# Designing a minibinder against a CENP-V/GFA domain-containing protein

The target is a CENP-V/GFA domain-containing protein: MTFPIQGSCQCGQVTYKLLSEPLMVVACHCKECQKLSTSAFSITALVNADTVEFNGEMKEWIRVAESGNLNGAKFCPTCGNRIYHFNPAEPDKIKLKPSNLSDTGIIHPVAHVWVSEKQDWYVIPEGVAVYDKQP

The starting binder is: GLAARQEIERLLAREPKLAPEARLEFQRRFDRAEAAGRPMTPAEVRAAFADAKRGYYSLFYPNGSHNYKDNLV

The two are predicted to dock like this:
């Protein structure tokens, strides 16, 4: 696999290019991540913002999280597909939702976190770090 | 190559407390570059090592504290 890797929302209105390796990829099983992904867990690829080029219109939703930090989400206003999350106070890095990449071969979580909230049917692969909450 | 592996050994020796997740992320990048026929130079090793460290701390310890479910959402 080679960079750049293309990604798009479900309808194609938002597109992006990932120019280099993510800084880190994790799988989070918390209930918030289950809701946002409508799946057993969400995958986050942490990247430097300057390694991603976006096209198309994205809408954003910003909320105050339990920590007091702002939590922002970018999504396609046409199809609803979540593209990335961010903290407005830390604009240099963003948290891609990377399953919409055309080549998902870079998606290898280094850890599964918040497994205290994991759906029971799912079995985490052997050989990856597992945390009830986080390290 | 030999020069890149020597650089890895030097970096690991200087970082006895490197988080296992950062080490794993670096190792996967190194292995991918080798498998692609584009092995890393020593400079690229240093850059990838720094990126893996920054990724770990940015994700789990953004201001020296932890307990950030928010940062994982």
């Amino acid at each position: 696999m080679t960079f750049p890797i293309q990604g798009s929302c479900q309808c194609g209105q938002v597109t992006y290019k990932l120019l280099s390796e993510p800084l880190m990829v994790v799988a989070c099983h918390c209930k918030e991540c289950q809701k946002l992904s409508t799946s057993a867990f969400s995958i986050t690829a942490l990247v430097n913002a300057d390694t991603v080029e976006f096209n198309g219109e994205m809408k954003e939703w910003i909320r105050v999280a339990e920590s007091g930090n702002l939590n922002g989400a970018k999504f396609c206003p046409t199809c609803g597909n979540r593209i990335y999350h961010f903290n407005p106070a830390e604009p240099d890095k963003i948290k891609l939702k990377p399953s919409n990449l055309s080549d998902t071969g870079i998606i290898h979580p280094v850890a599964h976190v918040w497994v205290s909230e994991k759906q029971d049917w799912y079995v985490i692969p052997e050989g990856v770090a597992v945390y009830d909450k986080q390290p | 190559g030999l020069a890149a592996r020597q650089e890895i050994e030097r970096l690991l020796a200087r970082e006895p407390k490197l988080a296992p997740e950062a080490r794993l992320e670096f190792q996967r990048r190194f292995d991918r570059a080798e498998a692609a026929g584009r092995p890393m130079t020593p400079a690229e090793v240093r850059a990838a090592f720094a990126d893996a460290k920054r990724g770990y701390y940015s994700l789990f310890y953004p201001n020296g504290s932890h307990n950030y479910k928010d940062n994982l959402v």

Every structure and binding outcome described here comes from computer prediction, not from measurement.

## The helical faces and the tail

Is E21P+Y57K predicted to weaken the interaction between binder and target?

Result: No, the predicted interaction tightens, and this design becomes the running best. On binder helix 2, P21 gives up the glutamate's hydrogen bond to target Y131 and its contact with V110, and rests against target M24, A111, A129 and Y131. A compact, uncharged ring plausibly suits this largely nonpolar patch. Binder position 57, on helix 3, has no lasting contact before or after, though its contribution cannot be separated out.

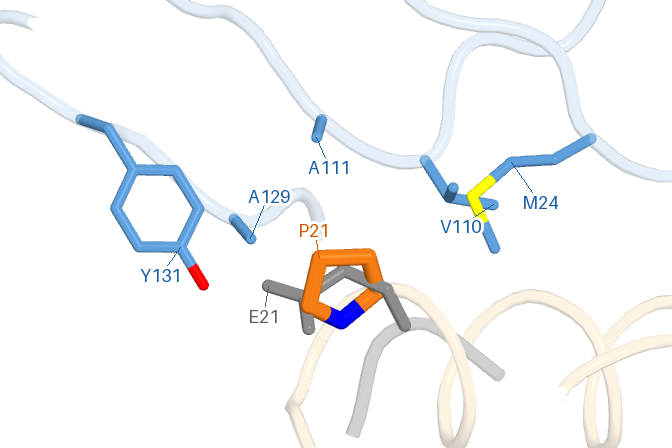
E21P beside target M24, V110, A111, A129 and Y131, with the old side chain gray, the new one orange and target residues blue. The close-ups each come from a single predicted structure, whose polar contacts are dashed; the text follows the consensus of the predictions, so the two can differ.

Does L59M+N67S do anything to predicted binding at all?

Result: Yes, it weakens it in the model, so neither change is kept. On binder helix 3, M59 retains leucine's contacts with target M24, V26 and L46 and also reaches T44. In the tail, the binder's C-terminal loop, position 67 trades a backbone hydrogen bond to target Q134 for contact with target S67. Binder P21 also loses target A111 and A129, which may outweigh methionine's extra reach.

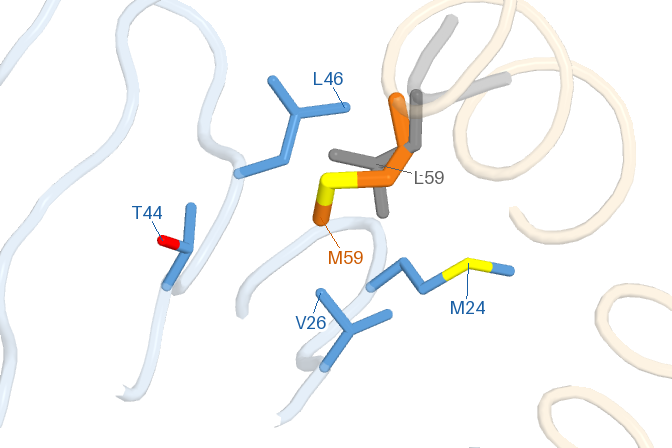
L59M among target M24, V26, T44 and L46.

If F60V+L72H were made, would you expect a stronger or weaker binder?

Result: Weaker, by prediction, and the running best stands. Binder F60 on helix 3 spans target V113, Q134 and P135, whereas valine reaches only P135. In the tail, H72 keeps target C28 and adds C33, but leaves V113 and Q134. The binder also shifts on the target, perhaps because both changes withdraw nonpolar cover from the same patch.

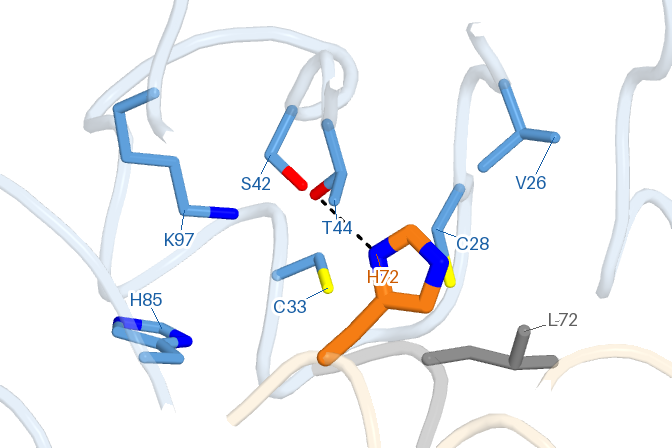
L72H with target residues including V26, C28, C33 and H85.

Imagine a binder that differs from the running best only by R29F+P62H. How would its affinity compare?

Result: Far lower predicted affinity, so the design is set aside. Binder R29 on helix 2 hydrogen-bonds to the backbone of target P22, which a phenylalanine side chain cannot do. Binder P62 only grazes target E90, but may stiffen the start of the tail. The variant cannot be placed reliably on the target, so these explanations remain guesses.

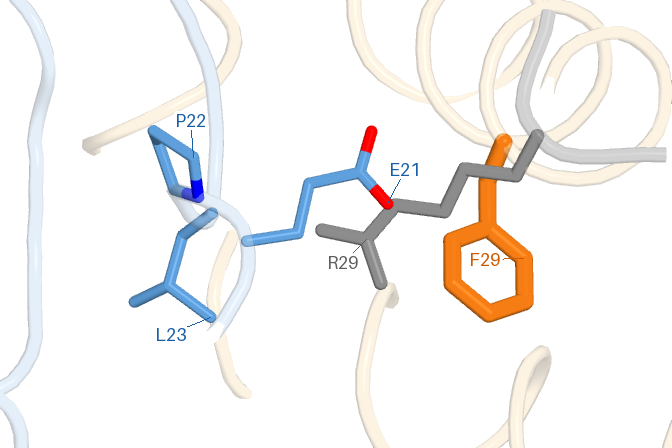
R29F near target E21, P22 and L23, with the variant laid onto the earlier design's pose.

Does E25Q+Y68F weaken the modelled interaction?

Result: No, it is predicted to tighten greatly, and both changes carry forward. Binder E25 on helix 2 sits close to target E21, another negative charge. Glutamine removes that pairing, lies against target L23, M24 and V110, and hydrogen-bonds to the backbone of V25. Its neutral amide can donate a hydrogen bond where a carboxylate cannot. Tail position 68 merely brushes target Q134 either way, so Q25 is the likelier cause, although it is not tested alone.

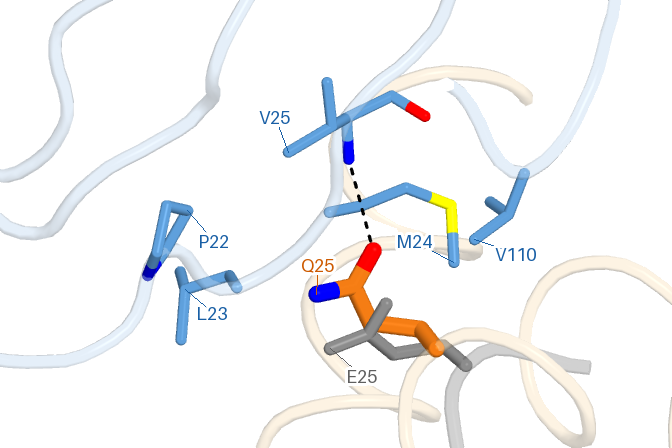
E25Q beside target P22, L23, M24, V25 and V110.

## Helix 3 and the tail

Does R54E+N67S make any difference to predicted binding?

Result: Yes, it strengthens it in the model, giving a new running best. Binder R54 on helix 3 lies against target K93, positive beside positive. Glutamate keeps the contact and adds a salt bridge, a plausible source of the gain. Binder position 67 moves from grazing target S67 to grazing Q134. N67S now appears in both a losing and a winning design, so its own effect is unclear.

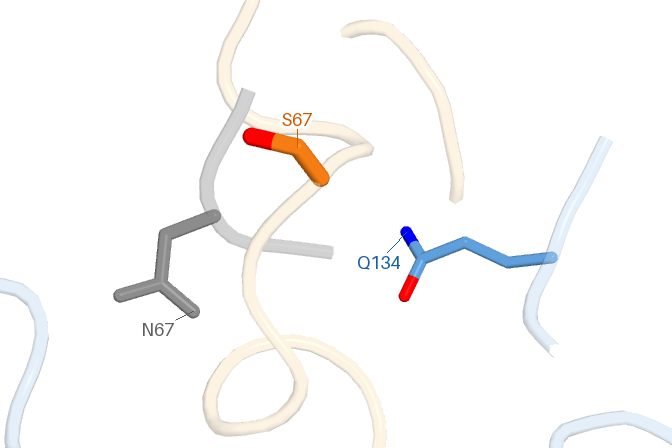
N67S near target Q134, with the old binder laid onto the new pose.

With E54I+G55F, would you expect a stronger or weaker binder?

Result: Much weaker in the prediction, so binder E54 and G55 stay. Isoleucine forfeits the salt bridge to target K93 and finds no stable partner. F55 presses against target L23, L46 and K93, while its helix 3 neighbours D51 and S58 lose their contacts with target L23 and K93, respectively. The ring may be crowding a place where glycine lets the helix sit close.

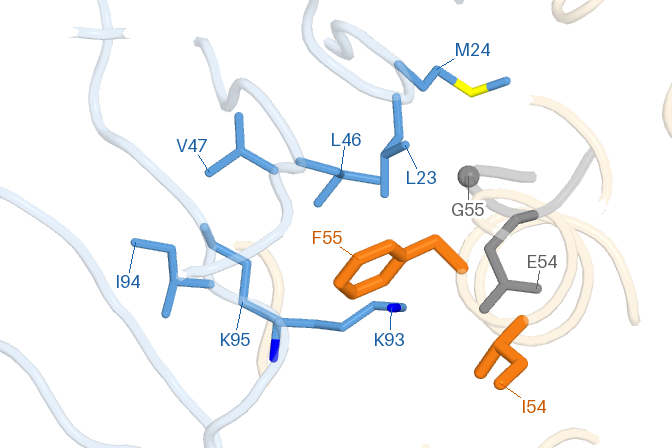
E54I+G55F with target residues including L23, M24, L46 and K93.

Suppose the running best is altered only by L59D+K69R. How would its affinity compare?

Result: Lower predicted affinity, and the design is dropped. Binder D59 loses target V26 and puts a charge against the nonpolar M24 and L46, probably at a cost in shedding water. In the tail, R69 preserves lysine's contacts with target C30 and W114 and its salt bridge to E117, and adds a backbone hydrogen bond to Q134. That makes the aspartate the likelier liability.

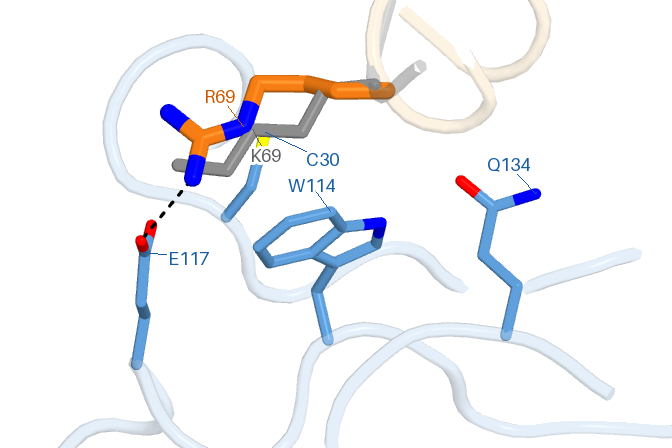
K69R beside target C30, W114, E117 and Q134.

## The surfaces around target M24 and V113

Is P21L+Q25F expected to weaken the interaction?

Result: Yes, the predicted interaction weakens sharply, and neither change survives. Binder L21 holds target M24, A111 and Y131 but loses A129. Binder F25 still meets target L23 and V110, but gives up M24 and the hydrogen bond to the V25 backbone. Extra nonpolar bulk on helix 2 seems a poor substitute for a close fit and a well-placed amide.

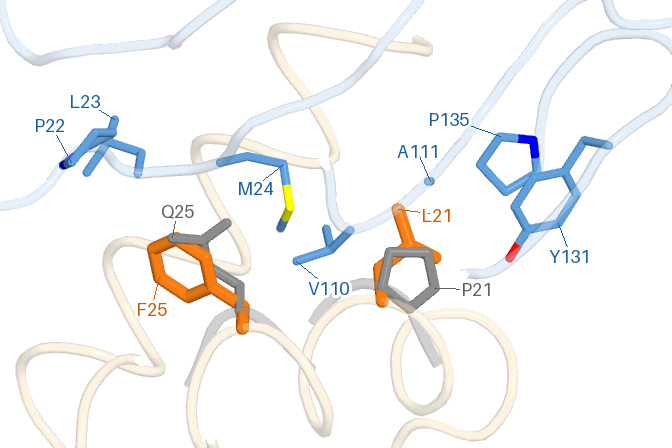
P21L+Q25F with target residues including L23, M24, V110, A111 and Y131.

Does R32K+L72V affect modelled binding at all?

Result: Yes, predicted binding weakens, leaving the running best in place. On helix 2, K32 keeps the salt bridge to target E21 but lacks arginine's contacts with target M1 and I106. In the tail, V72 touches target V113 but no longer C28 or Q134. Both changes preserve the kind of chemistry while shortening the side chain, which suggests that reach matters at one or both sites.

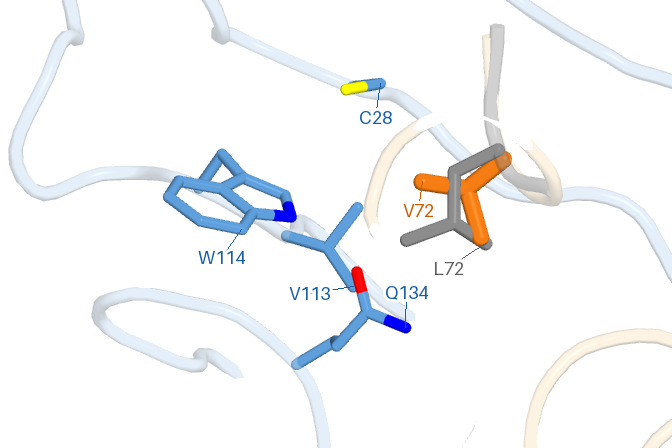
L72V near target C28, V113, W114 and Q134.

If P21F+Y56F were made, would you call the binder stronger or weaker?

Result: Far weaker, as computed, so it is not kept. Binder F21 spreads onto target V26, V110 and P135 while leaving A129, and F56 on helix 3 retains tyrosine's contacts with target M24 and P135. Elsewhere, binder Q25, R28 and E54 lose their packing against target L23, V110 and K93, respectively. The larger ring at 21 may disturb how the helices sit, though the missing hydroxyl at 56 could also matter.

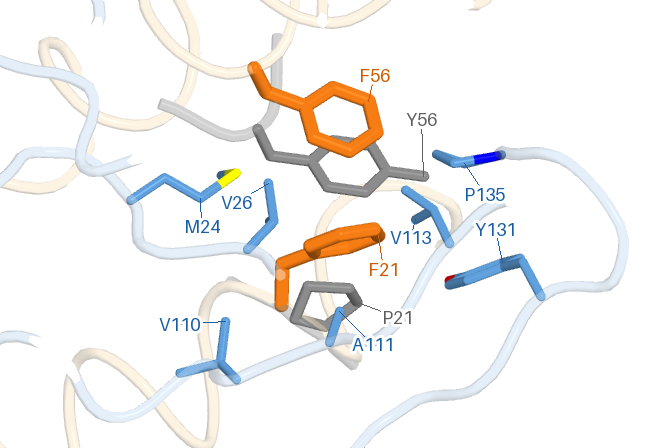
P21F+Y56F with target residues including M24, V26, V110, Y131 and P135.

Picture the running best with just G55A+F68W added. Where would its affinity fall?

Result: Far below the reference in the prediction, and both changes are discarded. Binder A55 now bears on target L23 and M24, while tail residue W68 leaves target S67 and only skims Q134. Binder Q25 also loses its hydrogen bond to the target V25 backbone. Even a methyl group may be too much at position 55, although the tryptophan could share the blame.

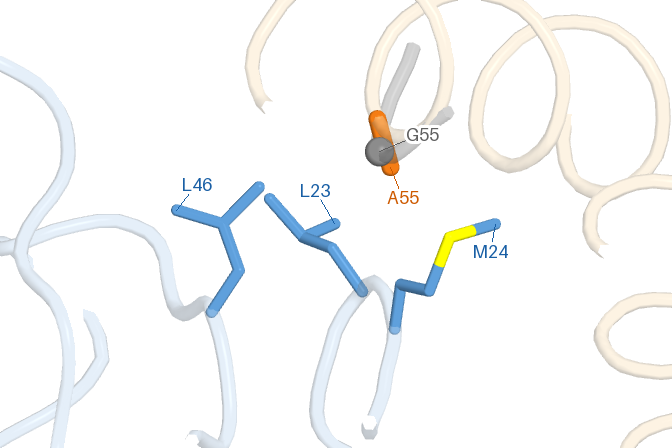
G55A beside target L23, M24 and L46.

## Helix 2 and the binder's loops

Does L24E+R32E weaken the computed interaction?

Result: Yes, it is predicted to weaken severely, and the running best holds. No dependable bound arrangement emerges, so only the old contacts offer clues. Binder L24 covers the nonpolar target residues V110 and V128, and binder R32 pairs with target E21. Glutamates would presumably bury a charge at the first site and turn attraction into repulsion at the second.

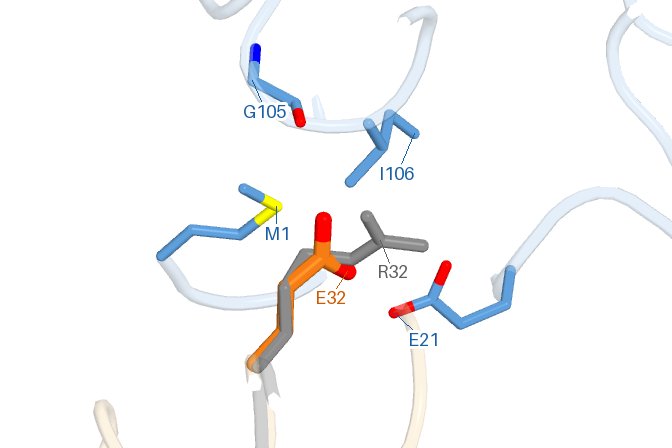
R32E near target M1, E21, G105 and I106, with the variant laid onto the earlier design's pose.

Does P21F+Q27E do anything to predicted binding?

Result: Yes, it weakens it in the model, so the design is set aside. Binder F21 exchanges target A111 and A129 for V110 and P135, while binder position 27 has no persistent contact in either form. On helix 3, D51 and E54 lose their packing against target L23 and K93. Again, a large residue at 21 accompanies distant losses, consistent with a less comfortable overall fit.

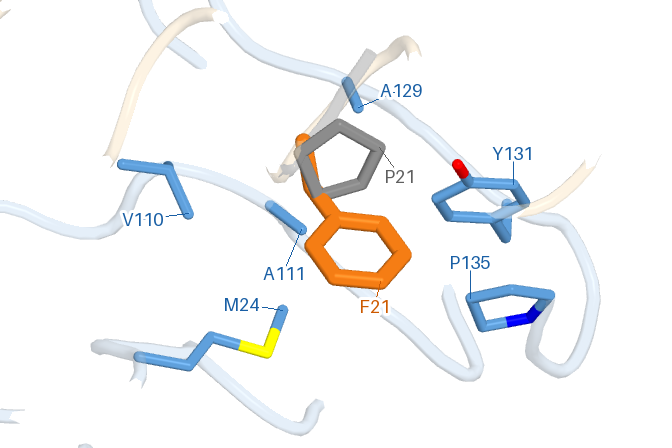
P21F among target M24, V110, A111, A129, Y131 and P135.

Would Q25F+R38K give a stronger or a weaker binder?

Result: A much weaker one, by prediction, and it is not carried forward. Binder F25 touches target P22, L23 and V110, but loses M24 and cannot replace glutamine's hydrogen bond to V25. Binder P21 also comes away from target M24, A111 and A129. In the loop after helix 2, K38 loses arginine's hydrogen bond to the target M1 backbone, so either change could contribute.

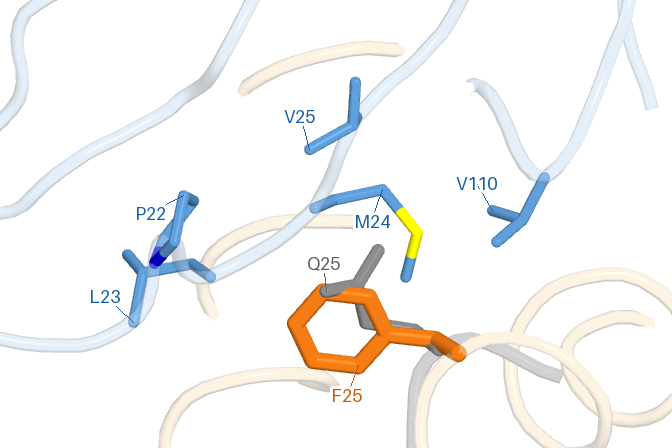
Q25F beside target P22, L23, M24, V25 and V110.

Imagine a version that differs from the running best only by R28S+H66Y. How would its affinity compare?

Result: Comparable predicted affinity, so the running best is unchanged. On helix 2, S28 gives up arginine's hydrogen bonds to the backbone of target H108 and P109, and its packing against V110. Tail position 66 switches its hydrogen bond from the target P135 backbone to that of Q134, against which the tyrosine also rests. Either R28 matters less than its contacts suggest, or Y66 compensates.

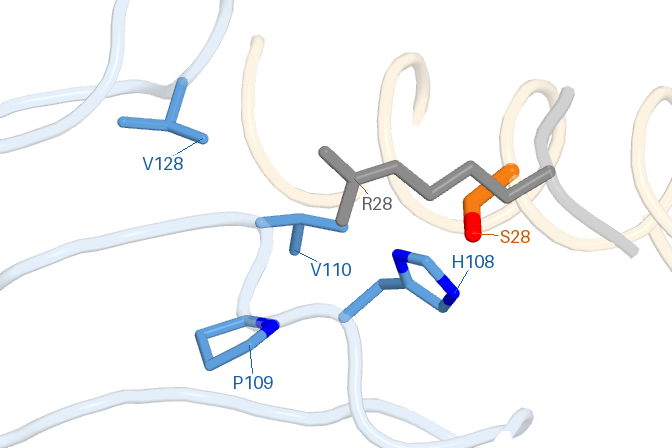
R28S near target H108, P109, V110 and V128.

Is Q25R+R38K predicted to loosen the binder's hold on the target?

Result: Yes, the modelled interaction weakens greatly, and neither change is kept. Binder R25 turns to target E21 and hydrogen-bonds to the backbone of P22 and L23, abandoning M24, V25 and V110. Binder P21 loses target M24, and K38 again has no bond to target M1. A positive charge near target E21 sounds attractive, but it seems not to replace glutamine's fit, with the caveat that R38K is present too.

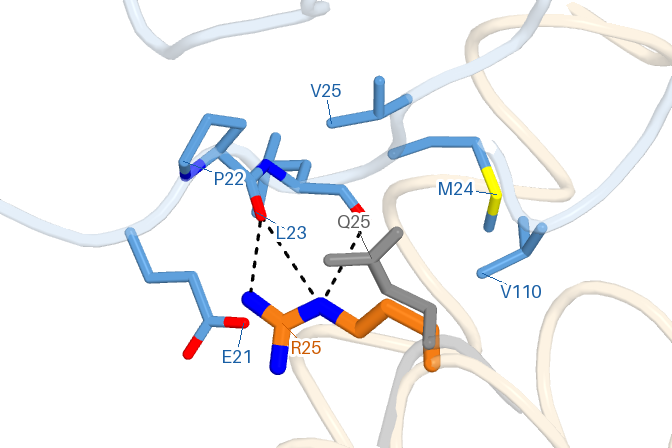
Q25R among target E21, P22, L23, M24, V25 and V110.

Does L24V+K69I have any effect on computed binding?

Result: Yes, predicted binding weakens, and the design is dropped. The shorter binder V24 keeps target V110 but loses V128. In the tail, I69 keeps target W114 but loses C30 and the salt bridge to E117, and nearby binder N71 loses its hydrogen bonds to target K95. Reduced reach and a missing charge pair are both plausible causes.

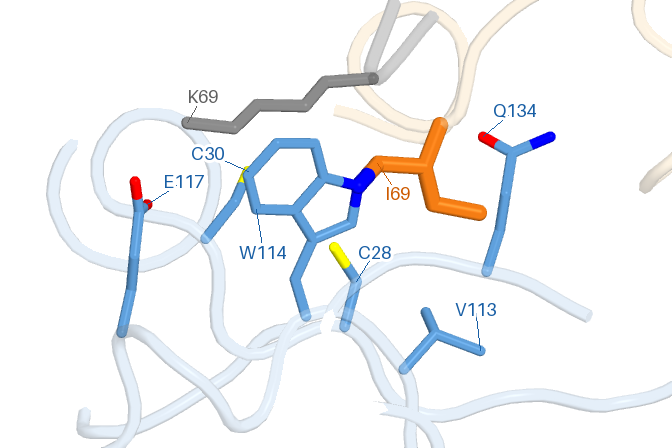
K69I with target residues including C30, W114 and E117.

## The whole interface

The best design overall carries E21P+E25Q+R54E+Y57K+N67S+Y68F and is predicted to bind far better than the start, with a confidently modelled interface.

Its sequence is: GLAARQEIERLLAREPKLAPPARLQFQRRFDRAEAAGRPMTPAEVRAAFADAKEGYKSLFYPNGSHSFKDNLV

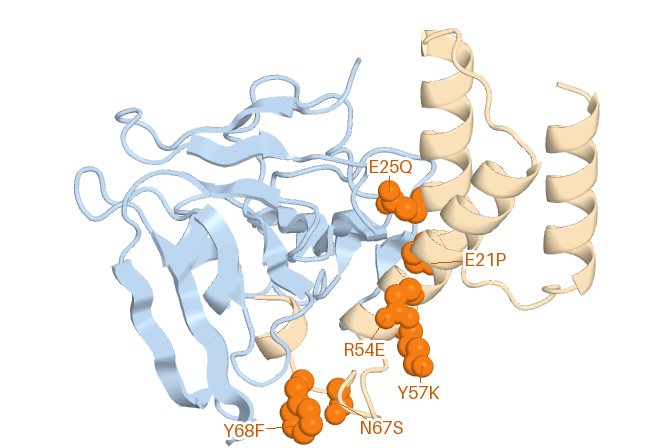
The final complex, with the target pale blue, the binder pale orange and the side chains that differ from the start as orange spheres.

What does this target want from a binder? Because the changes come in pairs, each preference is an inference. On binder helix 2, the predictions favor a compact proline at 21 against target M24, A111, A129 and Y131, and a neutral glutamine at 25 that bonds to the target V25 backbone. They also favor leucine at 24 to cover target V110 and V128, and arginine at 32 to pair with target E21 while reaching M1 and I106. Binder R29 and R38 seem worth keeping, whereas R28 may be replaceable.

On binder helix 3, the predictions favor a negative charge at 54 opposite target K93, glycine at 55, and leucine at 59 and phenylalanine at 60 over the surface formed by target M24, V26, L46, V113 and P135. In the tail, they favor a long positive side chain at 69 for target E117, and leucine at 72 to span target C28, V113 and Q134.

The predictions disfavor added bulk at binder positions 21 and 55, a charged or aromatic residue at 25, acids at 24, 32 or 59, and shorter side chains at 24, 60 or 72. Above all, they favor side chains that fit their own site without costing the rest of the binder its contacts.